# Nanobody mutations at the interface with a cupin domain

The target was a cupin type-2 domain-containing protein from Rhodobacterales.

Target sequence: MMIMQPGSKSSLRHWHETEDEFVMVTQGELVLVTDERETTVRPGDCATFAAGDTNGHHLINRSQTEARFLVVGTKVEKDVCTYSDVDLRVEINGENDRFTRKDGTDLK

Starting nanobody, numbered sequentially along the chain: EVQLQASGGGLVQAGGSLRLSCAASRSTFRFVVMGWYRQAPGKQRELVASITILDIPEYPDSVKGRFAISRDNAENTVYLQMNSLKPEDTAVYYCNTQKGPYRQFWGQGTQVTVSS

Backbone model:
């Protein structure tokens, strides 16, 4: 369960190579931002993002009240998450994260 | 588990400055976004500054040009420099961090009071 304060973002906008994601708004009002559009989402509204789909996504709270959403992903041991708006990617191996630039070079 | 400890609040006159600190139990290098939020009496907690692992800051218009967020990975600390403070900046200030897209950790708040 993610709790979102006014003005906050769920994450940097991103997509996953191996993890599928499901999100569902449970409280308040959020804006789902993808490559193509911004969509207002309300309690009960859902979205899915398949592994390997490069359509980056995140949620923004542009309201004046707290919002909440459920996020569920497929459980994988290894994944790569690519951030759409910045030169950043993360290699995930269990609880270990290795941050790189998109060309694979390590951050300083 | 990450522990965050915020400090540096206090009483200050309008036009003054304060620097808040948030010490993390883990290296801030591994956190995608670090942020400062505030909650004034009777209001919802709101974002006032964020900084990414790439040192890219973002601010809402209400504080842009007056507040500056920075981080120091060697000290496991993120800072909020608050300049040109106004009475409407009075609030409890909280630091927050995200590890990956879905895990957040919050610090205890520090009170900032700006007198006219």

All structures and effects on binding described here were computed, not measured.

## The CDR loops at target Glu21, Leu12 and Phe99

The first design carried Y102N in CDR3 and ranked about the same as the starting nanobody. Binder Tyr102 had formed a hydrogen bond to target Glu21 and lain against both that residue and Val71. Asparagine kept the hydrogen bond and the Val71 contact, which suggested that a smaller polar side chain could do much of the ring's work in this background. The starting sequence remained the working design.

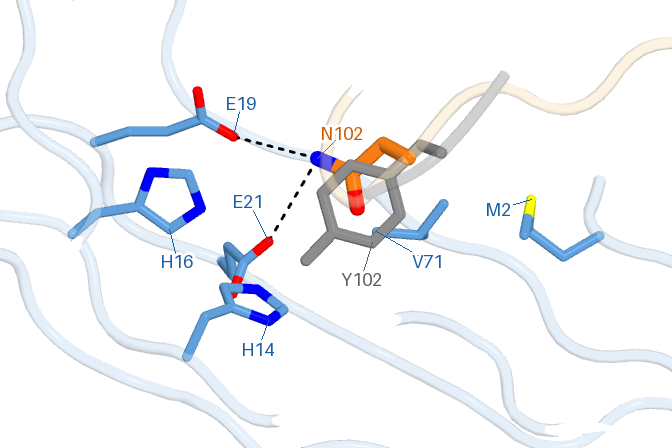
Y102N is shown with the old side chain in gray, the new one in orange, and target residues, including Glu21 and Val71, in blue. Here and below, any dashes link polar atoms that lie close in one sampled model; the text goes by what most predictions agree on, which may be fewer bonds.

With I53P in CDR2, the design ranked far worse. Binder Ile53 had rested on a hydrophobic patch formed by target Leu88, Phe99 and Leu107, whereas the proline variant could not be placed reliably on the target. Proline has less reach than isoleucine and restricts the backbone, so it may have both uncovered the patch and distorted the loop.

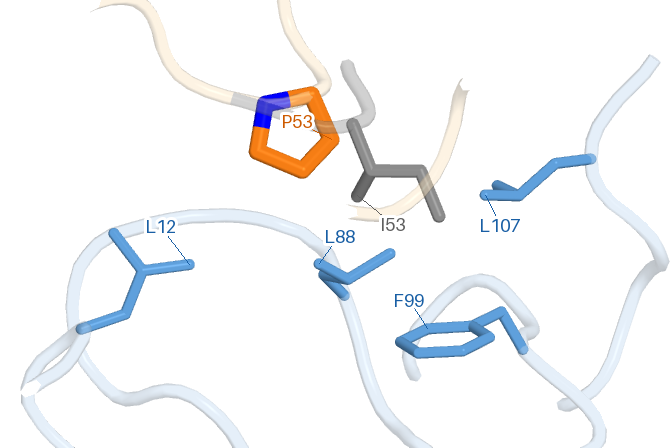
I53P is shown with target Leu12, Leu88, Phe99 and Leu107.

The CDR1 mutation V32W was predicted to bind more weakly. Valine had sat among target Leu12, Tyr83 and Phe99, but tryptophan gave up those contacts and only grazed target Asp97. The salt bridge from binder Arg103 to target Glu95 also disappeared. The indole was probably too large for the space that valine filled.

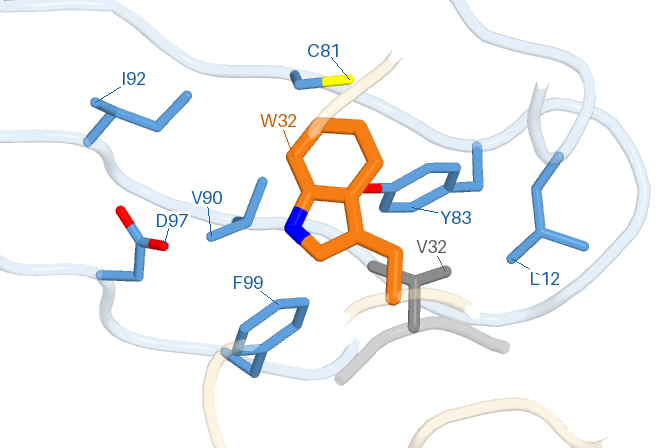
V32W is shown with target residues including Leu12, Tyr83, Asp97 and Phe99.

T52K, in CDR2, ranked far worse than the working design. Binder Thr52 had touched target Leu12, and with lysine in its place no dependable binding arrangement emerged. A long, charged side chain may be a poor fit beside that leucine, although there were no trustworthy new contacts against which to check this idea.

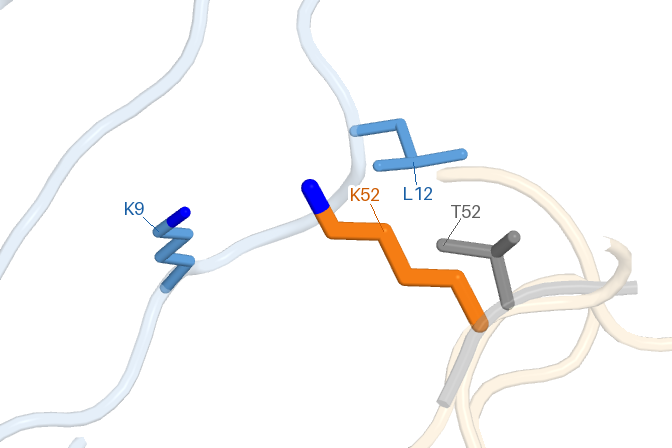
T52K is shown beside target Lys9 and Leu12.

## CDR1 and CDR2 along target Leu88 and Phe99

The design with R30H in CDR1 was predicted to bind more tightly and became the working design. Arginine had only brushed target Phe99, while histidine settled against it, as a compact ring can against an aromatic side chain. Elsewhere, binder Lys99 gained salt bridges to target Glu95 and Asp97, and binder Val32 lost contact with target Leu12. The benefit may have come from the ring contact, the new charge pairs or both.

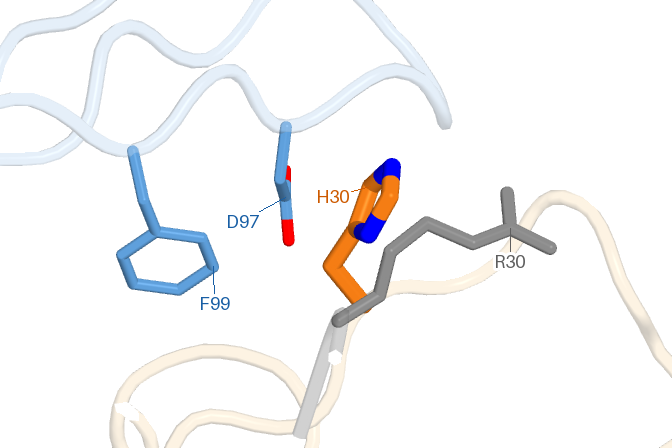
R30H is shown with target Asp97 and Phe99.

L54V in CDR2 left the ranking essentially unchanged and was not kept. Leucine had spanned target Val86, Leu88 and Leu107, of which the shorter valine reached only Leu107. Binder Tyr102 also lost a contact with target Phe69. However, binder Ile56 came to lie against target Val86, which may have offset the losses.

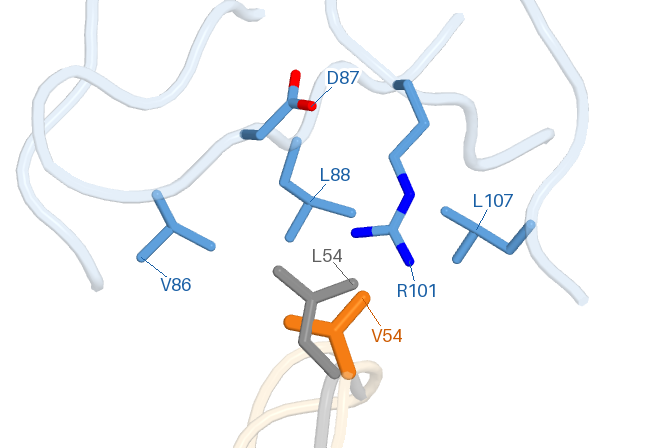
L54V is shown with target residues including Val86, Leu88 and Leu107.

The CDR1 mutation H30V ranked level with the working design, so histidine stayed. Valine leaned on target Phe99 as histidine had. This implied that binder position 30 did not require a ring, and that a small nonpolar side chain could cover the phenylalanine adequately.

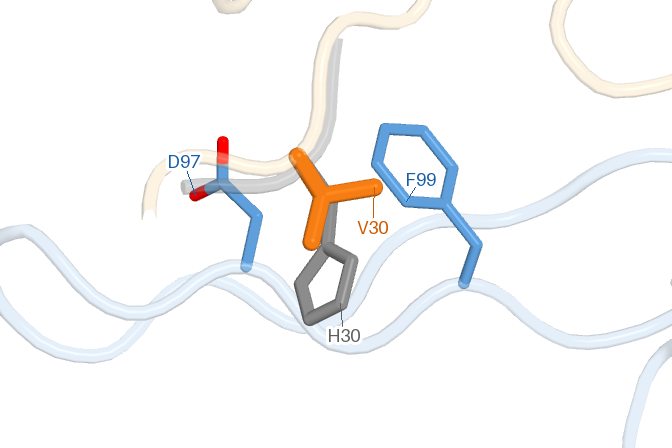
H30V is shown beside target Asp97 and Phe99.

V32I, in the same loop, ranked worse. Binder Val32 had contacted target Tyr83 and Phe99, and isoleucine kept both while also reaching Leu12 and Leu88. The added hydrophobic contacts did not explain the decline. Taken with the tryptophan result, it suggested a snug site in which even one extra carbon carried a cost.

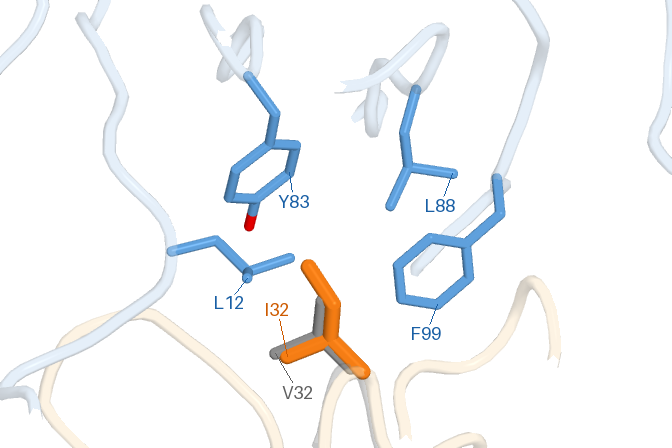
V32I is shown among target Leu12, Tyr83, Leu88 and Phe99.

## CDR3 at the target's glutamates and histidines

Weaker binding was predicted for R103P in CDR3. Arginine had formed a salt bridge with target Glu95, and proline made no lasting contact with the target. Binder Lys99 lost its own bridge to Glu95, and binder His30 came away from target Phe99. Removing a positive charge and constraining the backbone probably unsettled this side of the interface.

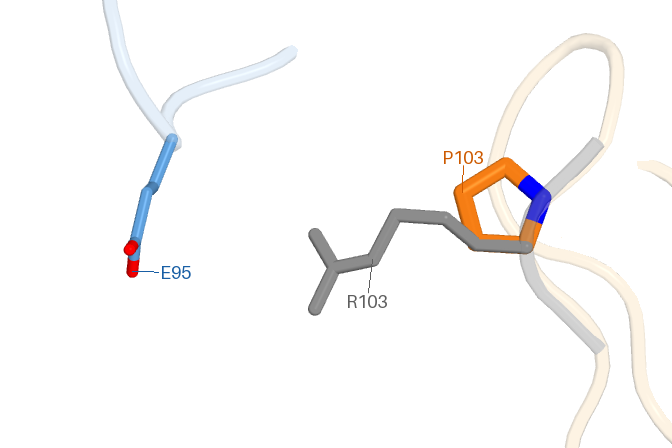
R103P is shown with target Glu95.

The Y102G design also ranked worse. In the working design, binder Tyr102 lay against target Met2, His14, Glu21, Phe69 and Val71 and was hydrogen-bonded to Glu21. Glycine retained only a glancing contact with Met2. Unlike the asparagine tried earlier, it offered nothing to Glu21 or Val71, a likely reason for the different outcomes.

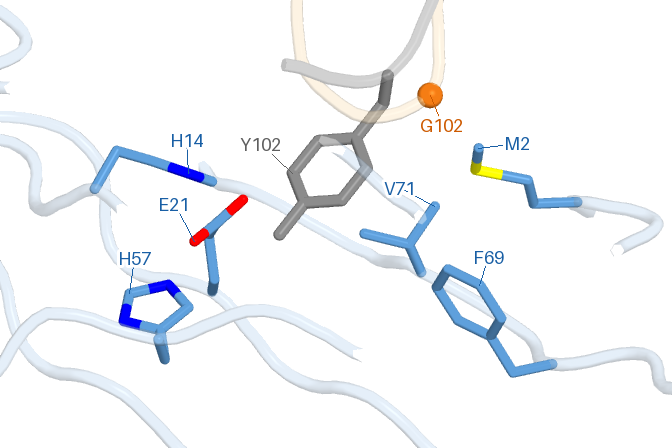
Y102G is shown with target residues including Met2, His14, Glu21, Phe69 and Val71.

P101T, at the neighboring CDR3 position, ranked better and joined R30H in the working design. Proline had touched target His14 and His16, while threonine touched only His14, so the contacts did not account for the gain. One possibility is that releasing proline's backbone constraint let the loop sit more comfortably, provided the replacement was small.

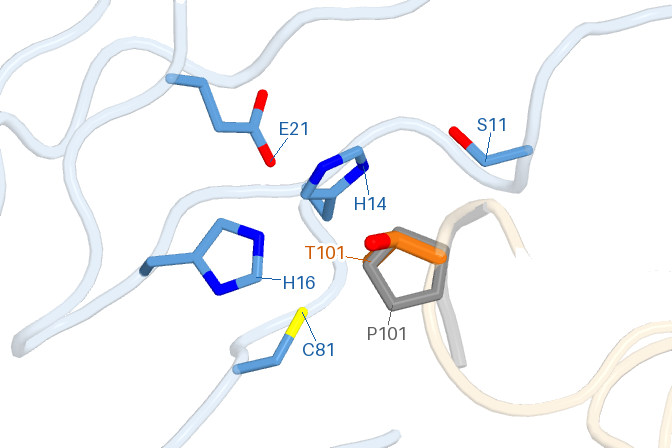
P101T is shown with target residues including His14 and His16.

A further mutation at that position, T101K, was predicted to bind more weakly. Lysine left threonine's partner, target His14, to lie along His16 and Glu21, and it formed salt bridges with target Glu19 and Glu21. These charge pairs may not have repaid the cost of stripping water from a flexible, charged side chain and holding it still. Threonine was retained.

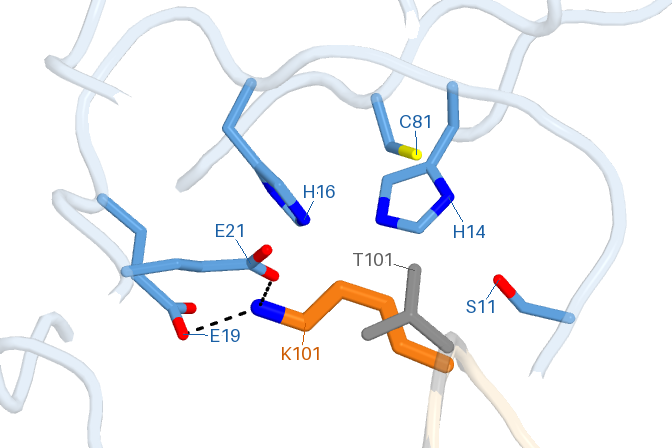
T101K is shown with target residues including His14, His16, Glu19 and Glu21.

## The loops around target Val86, Glu21 and Asp97

L54W in CDR2 ranked far worse than the working design. Tryptophan kept leucine's contacts with target Leu88 and Leu107 but exchanged Val86 for target Arg101. The salt bridge between binder Lys99 and target Glu95 was lost as well. Since the smaller valine had been tolerated, excess bulk was the likely problem, with effects that apparently extended to CDR3.

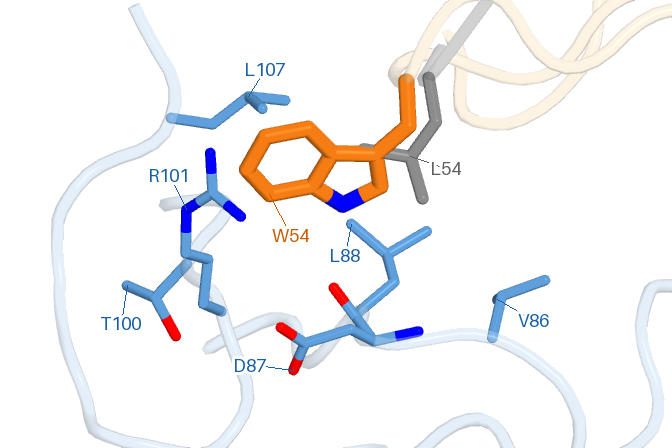
L54W is shown with target residues including Val86, Leu88, Arg101 and Leu107.

The design carrying Y102H in CDR3 ranked worse. Histidine preserved the hydrogen bond to target Glu21 and the contact with Val71, but lacked tyrosine's reach to target Met2 and Phe69. Asparagine had made the same contacts as histidine without penalty, so these alone did not explain the result. That earlier comparison used the starting sequence, however, where tyrosine covered less of the target and there may have been less to lose.

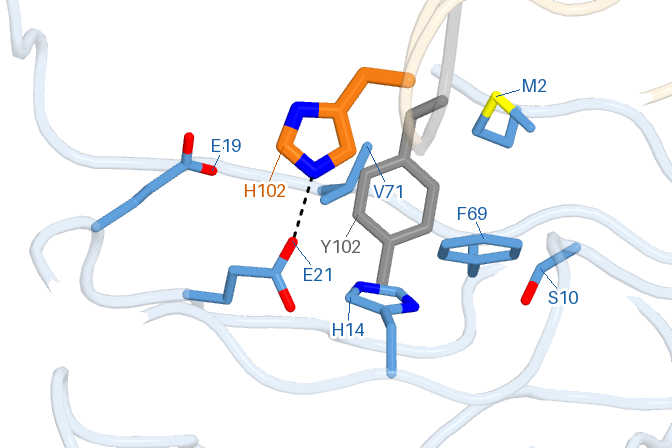
Y102H is shown with target residues including Met2, Glu21, Phe69 and Val71.

Predicted binding held about steady with F29G in CDR1. Phenylalanine had rested against target Glu95, whereas glycine only skimmed Glu95 and Asp97. Binder Lys99 lost its salt bridges to both, along with its hydrogen bond to the Glu95 backbone. In exchange, binder His30 closed on target Asp97 and made backbone and side-chain hydrogen bonds to it. The gains and losses appeared to cancel, and the mutation was not carried forward.

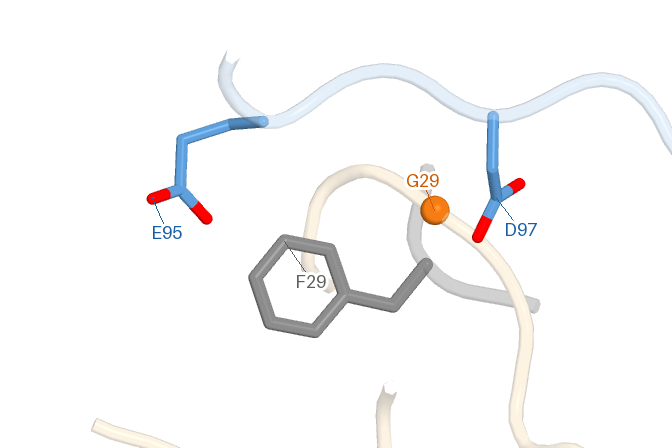
F29G is shown beside target Glu95 and Asp97.

H30Y, at the adjacent position, ranked about the same, and the working design was unchanged. Tyrosine took over histidine's contact with target Phe99. Histidine, valine and tyrosine had thus performed comparably, suggesting that close contact with the phenylalanine mattered more than the shape of the side chain providing it.

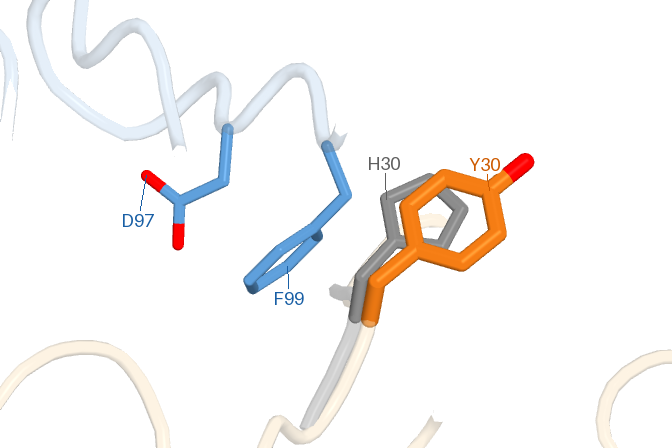
H30Y is shown with target Asp97 and Phe99.

The V32Y design, also altered in CDR1, was predicted to bind far more weakly. Tyrosine touched target Tyr83 and Phe99 as valine had, but contacts changed well beyond that site. Binder Leu47 lost its backbone hydrogen bond with target Pro6, binder Tyr37 parted from target Ser8, and binder Lys99 lost its salt bridge to target Asp97. A new hydrogen bond from binder Gln44 to the backbone of target Glu66 did not compensate. The ring may have shifted the whole nanobody, consistent with the poor tolerance of other larger residues here.

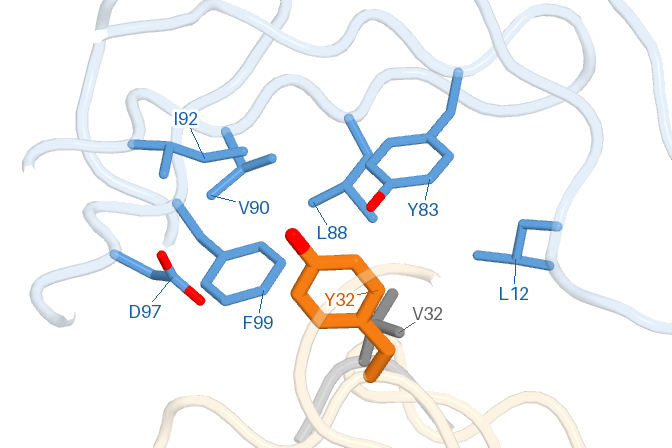
V32Y is shown with target residues including Leu12, Tyr83, Asp97 and Phe99.

I56L in CDR2 made no appreciable difference to the ranking and was not adopted. Isoleucine and leucine both made only marginal contact with target Val86. Moving the branch point of a hydrophobic side chain presumably mattered little at the fringe of the interface.

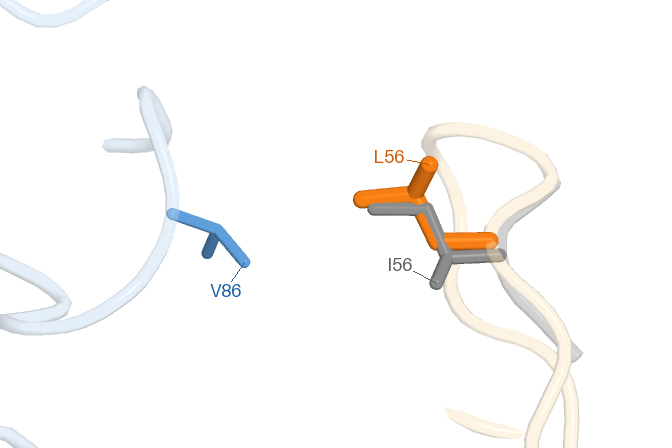
I56L is shown near target Val86.

With G100H in CDR3, the design ranked better and replaced the working design. Glycine had scarcely reached target Tyr83 and Asp97. Histidine made a backbone hydrogen bond to Tyr83 and fitted against target Ile92 and Asp97, while binder Tyr102 gained contacts with target Ser10, Ser11 and His14. The added side chain probably filled unused space and helped seat the rest of the loop.

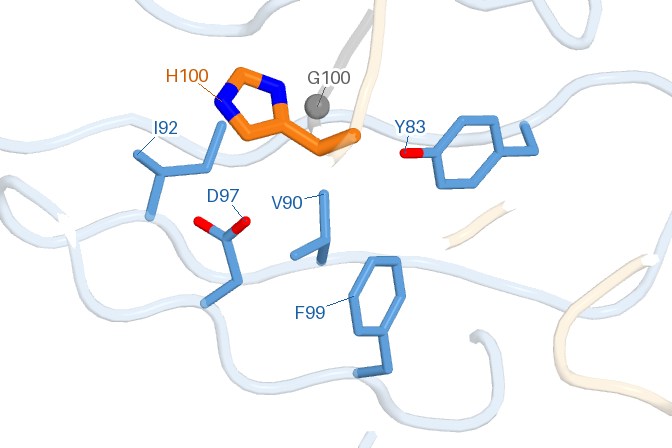
G100H is shown with target residues including Tyr83, Ile92 and Asp97.

## The interface as a whole

The best design overall was R30H+G100H+P101T. It ranked far better than the starting nanobody, and its interface was predicted with confidence.

Final sequence: EVQLQASGGGLVQAGGSLRLSCAASRSTFHFVVMGWYRQAPGKQRELVASITILDIPEYPDSVKGRFAISRDNAENTVYLQMNSLKPEDTAVYYCNTQKHTYRQFWGQGTQVTVSS

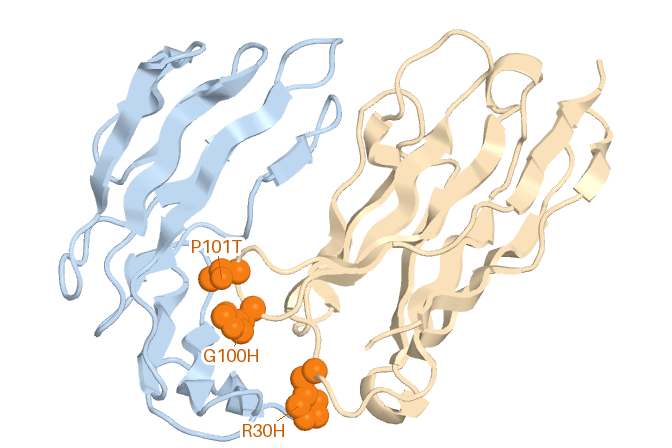
The final complex is shown with the target in pale blue, the binder in pale orange, and side chains that differ from the start as orange spheres.

On the target's hydrophobic surface, the predictions favored side chains of modest size. Binder position 32 did best as valine against target Tyr83 and Phe99, with Thr52 on target Leu12 and Ile53 on target Leu88, Phe99 and Leu107. Leucine or valine served at binder position 54. Position 30 favored a residue lying closely against target Phe99, whether histidine, valine or tyrosine.

In CDR3, the predictions favored His100 beside target Tyr83, Ile92 and Asp97, a small Thr101 on target His14, and Tyr102 hydrogen-bonded to target Glu21, although asparagine matched tyrosine in the starting background. The positive charges of binder Lys99 and Arg103 complemented the acidic patch at target Glu95 and Asp97. Binder Tyr37, Arg45, Leu47, Glu58 and Gln98 held the target loop from Gln5 to Ser10, but were never mutated, so their preferences remained untested.

The predictions disfavored enlarging binder position 32, proline at 53 or 103, lysine at 52 or 101, tryptophan at 54, and glycine or histidine at 102. Extra contacts, even salt bridges, did not by themselves bring tighter predicted binding. The favored side chains appeared to fit the available space while leaving the rest of the interface largely in place.